The target is a bacterial TfoX N-terminal domain-containing protein.

Target sequence: MRRPSAARGTLKSMRVTDGFRAFVLEQLSRVKAVRARAMFGGVGLYAGDLFFGIVAADTLYLKVDDSNRARYEAAGMKPFKPYAERAMTMSYYQVPAHVIEDADELAAWARASVRAAERARTQGPVRRRR

Starting binder sequence: MDEFLEEVLEYLEEVAPVLAAEDPFDATFDYAAYLLHRQLPDLDDEDATEFFLSVMDRVAERWFEYFGQ

Computed backbone of the complex, before any changes:
């Protein structure tokens, strides 16, 4: 019964067309074990159980850490903002169009993002308490 | 549902005091995505979407209480 206001559903408003979803998955076919799952208005990307990418508002974002951030910033790419009216950003950066259009280059960028996701899991916050 | 949300909110509260302000949402989003994949792999697209959105709206509200103005 309870529902957040429409203003708080910004993720839901970031729909992805079927055509763009299919295109991204085709371009990622060189990366092992990629699965897409609808998780909001867009799509989450997993390699095995590692969440490494977001497709939202017909835009592809990939996980970034210190190892791969520089090339996104050099291309002028911005981090993903899940809520338009908040200052919150995430460590997922838009992939340049020329990279998405080249499946071999996209695979290299995606594999780097999978490695970043793996590092984040193994170097993640303390869970030993309690 | 309540158990999933409770675990994700507890995760946010565990990471909030130890990470920089913007990092706790990022880490909690990734954790919730992992849990959805592990615990609820069989939800169809519509149910998974509704469920994940409702969880993340609650996470964002809690995050805002910690860090927002």

All structures and binding effects described here are computational predictions, not experimental measurements.

The first candidate, Asp26Glu + Leu53Lys, is predicted to leave the binder better able to bind the target. Glu26 keeps the salt bridge to target Lys63 and the hydrogen bond to the Ser91 backbone, trading a bond to the serine side chain for packing on Tyr92. Lys53 stays against target Phe40 but leaves Leu11 and Lys12, while binder Asp57 gains contacts with target Thr10 and Leu11. Neither mutation can be credited alone, and both are carried forward.

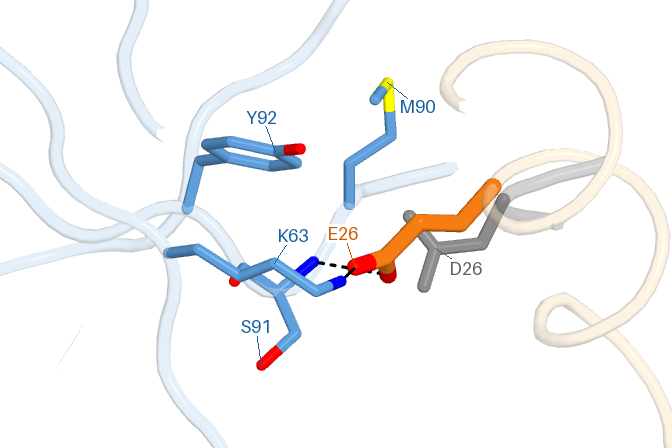
Asp26Glu, with the old side chain in gray, the new one in orange, and target Lys63, Met90, Ser91 and Tyr92 in blue. Throughout, dashed lines are the polar contacts of just the one model drawn; the discussion ignores those that don't recur across predictions.

The binder is next changed by His37Leu + Thr49Asn + Phe64Met, and enhanced binding is predicted to follow. Leu37 loses the histidine's hydrogen bond to target Gly48 but packs against Arg35 as well as Tyr46 and Asp49. Whereas Thr49 simply rests on target Phe40, Asn49 hydrogen bonds to the backbone of target Met39, Phe40 and Gly41, a natural role for an amide beside a loop. Met64 largely gives up the phenylalanine's contact with target Arg86. All three mutations are kept.

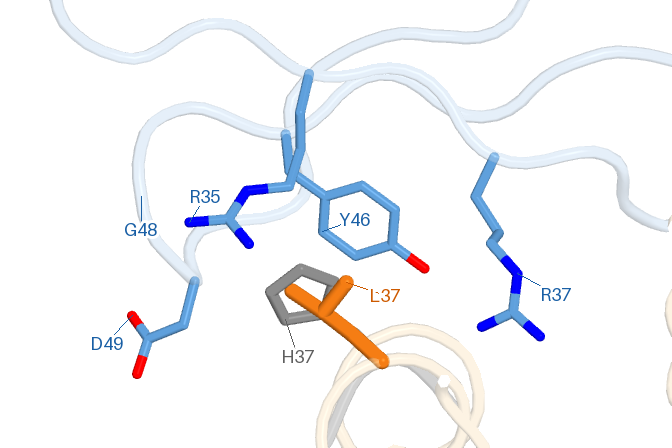
His37Leu beside target Arg35, Tyr46, Gly48 and Asp49.

For Leu37Ala + Asn49Ser, the computed verdict is detrimental. Ala37 reaches only target Tyr46, and Ser49 retains a hydrogen bond only to target Gly41. Both side chains are shorter, so lost reach is a plausible cause, and new contacts elsewhere apparently do not compensate. The best design so far is unchanged.

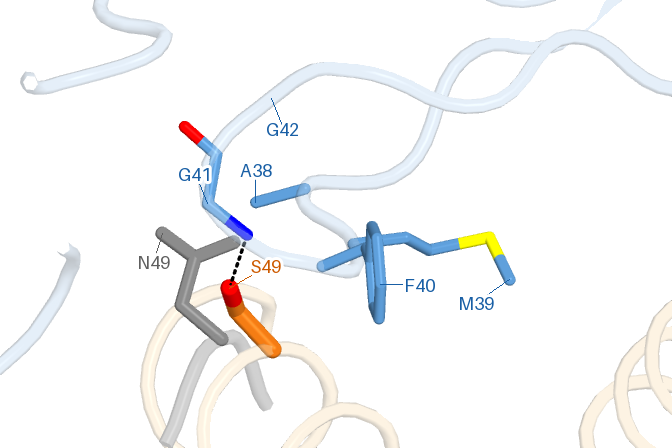
Asn49Ser beside the target segment from Ala38 to Gly42.

The Asp30Trp + Lys53Phe candidate is expected to be far less able to bind the target. No reliable model of the complex emerges, so only the earlier contacts can guide interpretation. Asp30 forms a salt bridge with target Lys63 and a hydrogen bond with Tyr92, and a bulky, neutral indole cannot supply that charge pairing. A rigid ring at binder position 53 might also crowd target Leu11. Neither mutation is kept.

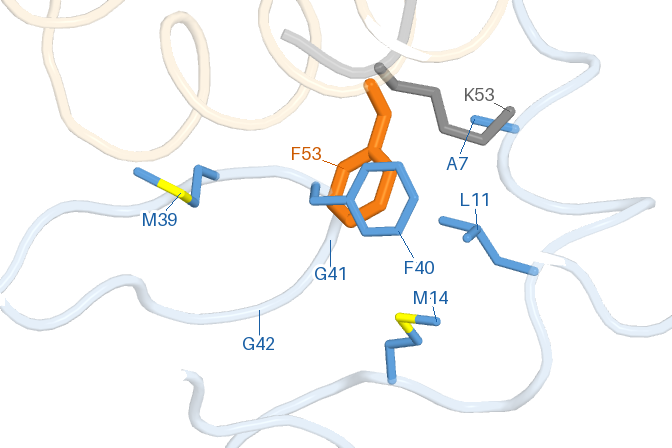
Lys53Phe superimposed on the earlier pose, near target Leu11, Met14 and Phe40.

With Leu40Asp + Asp57Val, the predicted consequence is severely impaired binding. Binder Leu40 hydrogen bonds through its backbone to target Arg37, whereas Asp40 only grazes that arginine despite its complementary charge. This suggests that the shape of the binder loop matters more than its charge. Val57, which has no polar side-chain group, loses the aspartate's hydrogen bonds to target Tyr83. The candidate is set aside.

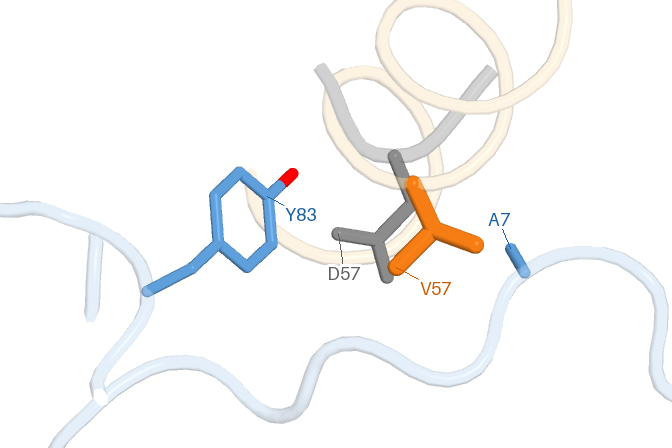
Asp57Val with target Ala7 and Tyr83.

The predicted verdict on Ala33Leu + Asp57Tyr is strongly detrimental, and the binder cannot be placed with confidence. Ala33 sits against target Met39, Tyr46 and Phe51, close enough for its backbone to hydrogen bond to Tyr46, so there may be no room for leucine. Tyr57 also puts a large ring where the aspartate bonds to target Tyr83. Either could be responsible, and both are dropped.

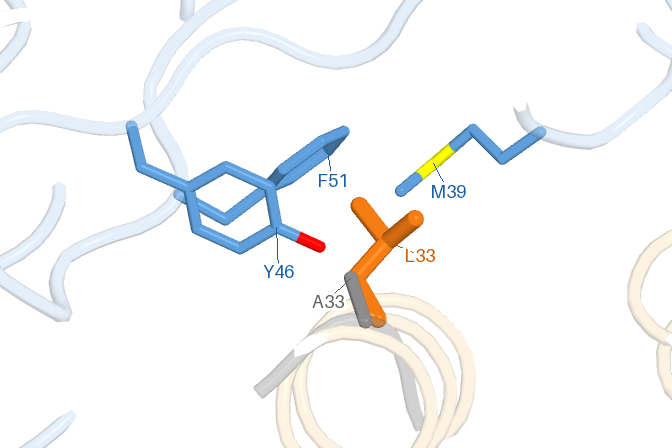
Ala33Leu superimposed on the earlier pose, among target Met39, Tyr46 and Phe51.

Glu10Lys + Asp45Met + Glu50Pro is modelled as leaving the binder much less able to bind, with no dependable bound arrangement. Lys10 reverses a charge that pairs with target Arg127, and Met45 replaces an acid lying against target Ala38. Binder Glu50 has no persistent target contact, but proline lacks a backbone NH and could disrupt the third helix. These liabilities cannot be separated, and none of the mutations is retained.

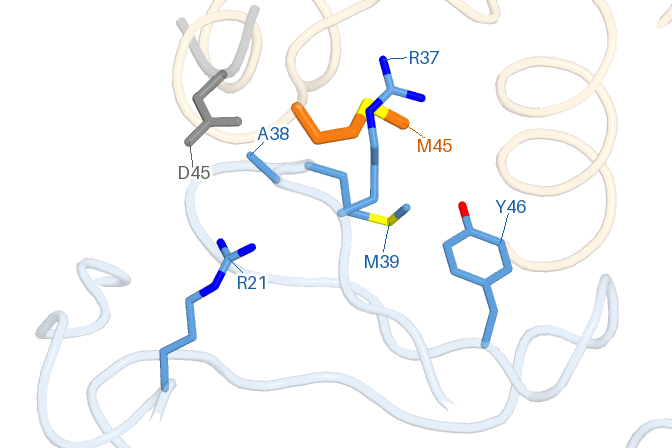
Asp45Met superimposed on the earlier pose, near target Arg21, Arg37 and Ala38.

When the binder is changed by Tyr34Glu + Leu43Gln, impaired binding is expected. Glu34 forms a salt bridge with target Arg121, but at the cost of the tyrosine's packing against Asp49 and Arg121. Gln43 loses the backbone hydrogen bond that the leucine makes to target Arg37, and the binder's first helix sheds contacts with target Pro125 and Arg127. The new ion pair seems insufficient to offset these losses, and the best design so far stands.

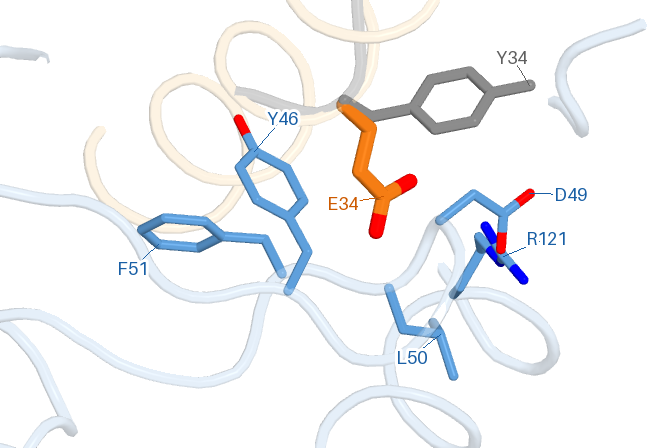
Tyr34Glu with target Tyr46, Asp49, Phe51 and Arg121.

Val15Arg + Leu37Thr + Glu50Phe receives a detrimental verdict in the prediction. Arg15 only brushes target Pro125, on which the valine rests, and Phe50 makes only glancing contact with target Ala7 and Leu11. Thr37, like alanine before it, keeps target Tyr46 but loses Arg35 and Asp49, again suggesting that this position benefits from a longer side chain. The candidate is not taken forward.

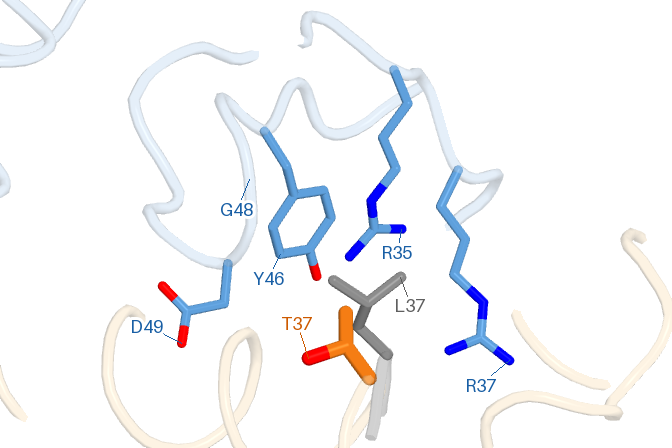
Leu37Thr beside target Arg35, Tyr46 and Asp49.

The Leu40Glu + Leu43His candidate is predicted to be far less able to bind the target. Both loop positions lose their backbone hydrogen bonds to target Arg37, and binder Leu36 no longer packs against it. Because those bonds come from the main chain, the leucines probably act indirectly by holding the loop in shape. Once again an acid at position 40 forms no salt bridge with the arginine. Both leucines stay.

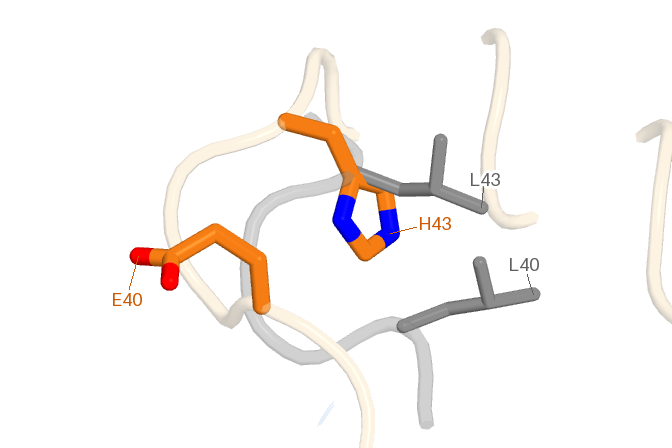
Leu40Glu + Leu43His, with the old binder superimposed on the new pose and no target residue near enough to draw.

Introducing Val18Thr + Ala60Leu brings a predicted enhancement of binding. Ala60 touches only target Tyr83, whereas the larger Leu60 spans Tyr83, Arg86 and Met88, whose ring and aliphatic portions suit a hydrophobic partner. Binder Met56 and Met64 also gain packing on target Phe40 and Arg86, respectively. Position 18 has no lasting target contact before or after, so Leu60 is the likelier contributor, although it is not tested alone. Both mutations enter the best design so far.

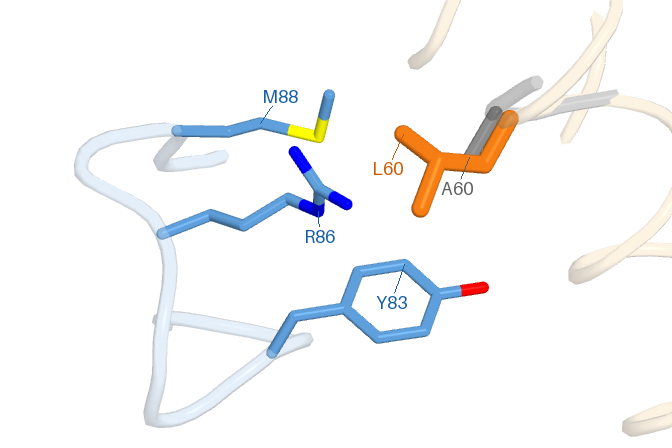
Ala60Leu with target Tyr83, Arg86 and Met88.

For Glu26Arg + Ala33Tyr + Asp57Val, the computed verdict is strongly detrimental, and no trustworthy complex is obtained. Arg26 would place a positive charge beside target Lys63, Tyr33 would have to fit a ring into the alanine's close quarters, and Val57 cannot make the side-chain hydrogen bond to target Tyr83. Each is a plausible cause, and all are discarded.

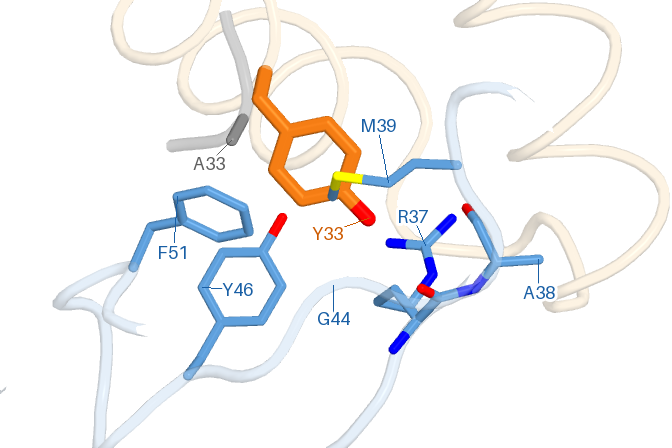
Ala33Tyr superimposed on the earlier pose, among target Met39, Tyr46 and Phe51.

Glu26Ile + Phe29Gln is expected to leave the binder far less able to bind, and its placement on the target is uncertain. Ile26 cannot form the salt bridge with target Lys63. Binder Phe29 lies on a hydrophobic patch made by target Phe40, Phe51, Ile54 and Met90, where a polar glutamine would probably pack poorly and find few hydrogen-bond partners. Glu26 and Phe29 are retained.

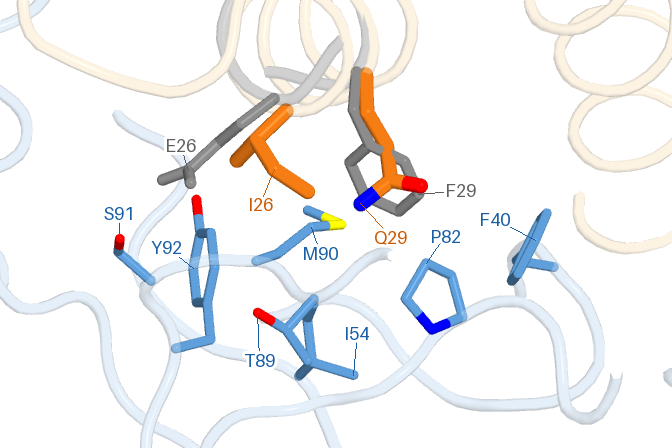
Glu26Ile + Phe29Gln superimposed on the earlier pose, near target Phe40, Ile54, Met90 and Tyr92.

The binder is then changed by Val15Ala + Pro41Lys, and a large impairment of binding is predicted. Ala15 loses the valine's contact with target Pro125, while Lys41, like the proline, only skims target Arg37. Binder Glu14 also stops packing on target Pro125, as does binder Tyr34 on target Asp49 and Arg121. Removing proline may loosen the loop, but the contacts alone do not clearly explain so large an effect. Neither mutation is kept.

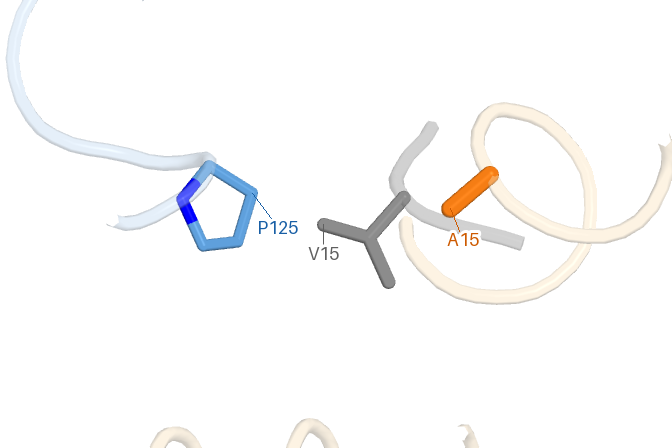
Val15Ala beside target Pro125.

The predicted verdict on Glu13Asp + Met56Ile is beneficial. Position 13 has no stable contact with the target in either form. Ile56 does what the methionine does, resting on target Phe40 and hydrogen bonding through its backbone to Tyr83. Elsewhere, binder Phe25 and Met64 lose packing on target Tyr83 and Arg86, respectively, so the contacts do not account for the gain. Both mutations are carried forward.

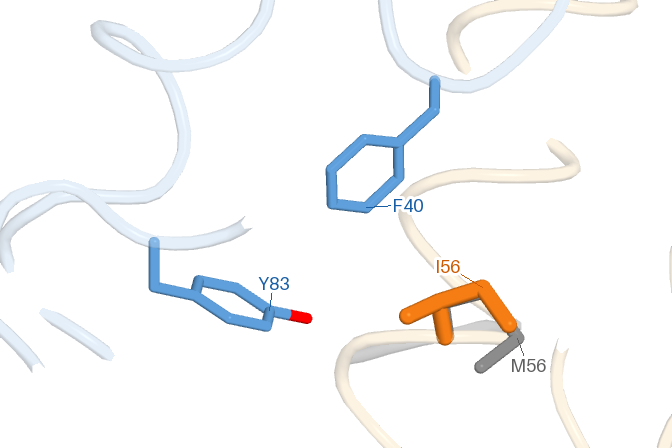
Met56Ile with target Phe40 and Tyr83.

The Asp2Glu + Glu26Asp candidate is predicted to be much less able to bind than the best design so far. Position 2 stays clear of sustained target contact, whereas Asp26 bonds to target Ser91 but loses the Lys63 salt bridge and the Tyr92 packing. Aspartate does form that bridge in the starting design, so it is not simply too short; glutamate may hold the interaction more readily in the present context. Both mutations are rejected.

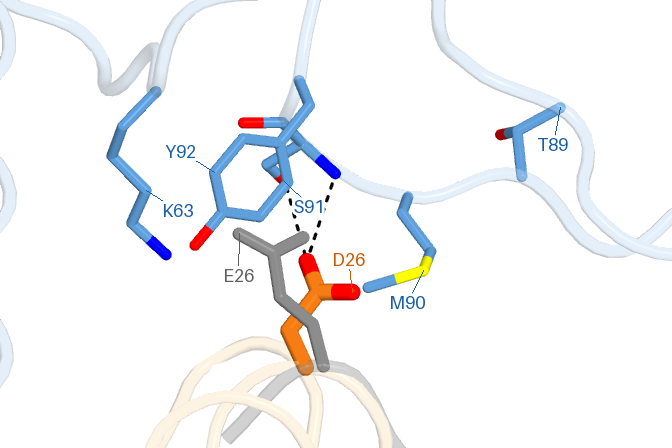
Glu26Asp with target Lys63, Met90, Ser91 and Tyr92.

The best design overall carries Glu13Asp + Val18Thr + Asp26Glu + His37Leu + Thr49Asn + Leu53Lys + Met56Ile + Ala60Leu + Phe64Met. It is predicted to bind far better than the starting design, and its interface is modelled with confidence.

Final binder sequence: MDEFLEEVLEYLDEVAPTLAAEDPFEATFDYAAYLLLRQLPDLDDEDANEFFKSVIDRVLERWMEYFGQ

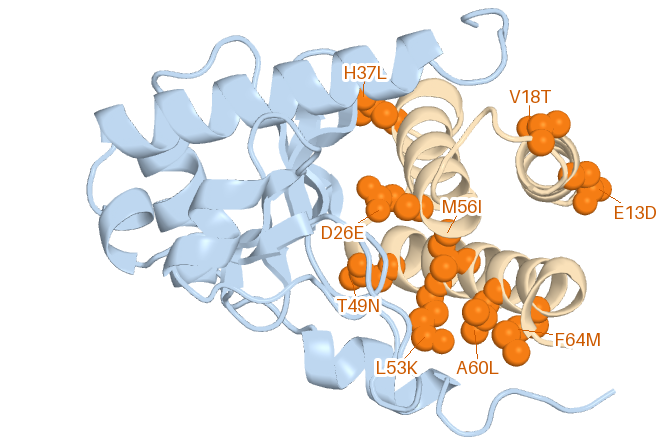
The whole final complex, with the target in pale blue, the binder in pale orange, and side chains that differ from the start as orange spheres.

Against this target, the predictions favor a hydrophobic core bordered by well-placed polar groups, although each positional preference is inferred from mutations made in combination. On the binder's second helix, they favor aromatic Phe29 on the patch around target Phe51, small Ala33 against target Tyr46, and the broader packing of Tyr34 and Leu37 near target Asp49. Acids at binder positions 26 and 30 pair with target Lys63, with glutamate preferred at 26.

On the third helix, the favored residues are Asn49 to bond to the backbone around target Gly41, hydrophobic Phe52 and Ile56 to cover target Phe40, Asp57 to bond to target Tyr83, and Leu60 to extend toward target Arg86 and Met88. The binder loop fares best with Leu40, Pro41 and Leu43, presenting its backbone to target Arg37, while Val15 on the first helix rests on target Pro125.

The predictions disfavor removing the acids at binder positions 26, 30 and 57, enlarging Ala33, making position 29 polar, shortening the side chains at 15, 37 or 49, and placing proline within the third helix. They also disfavor exchanging Tyr34 or the loop leucines for polar or charged residues, even where a target arginine lies close by.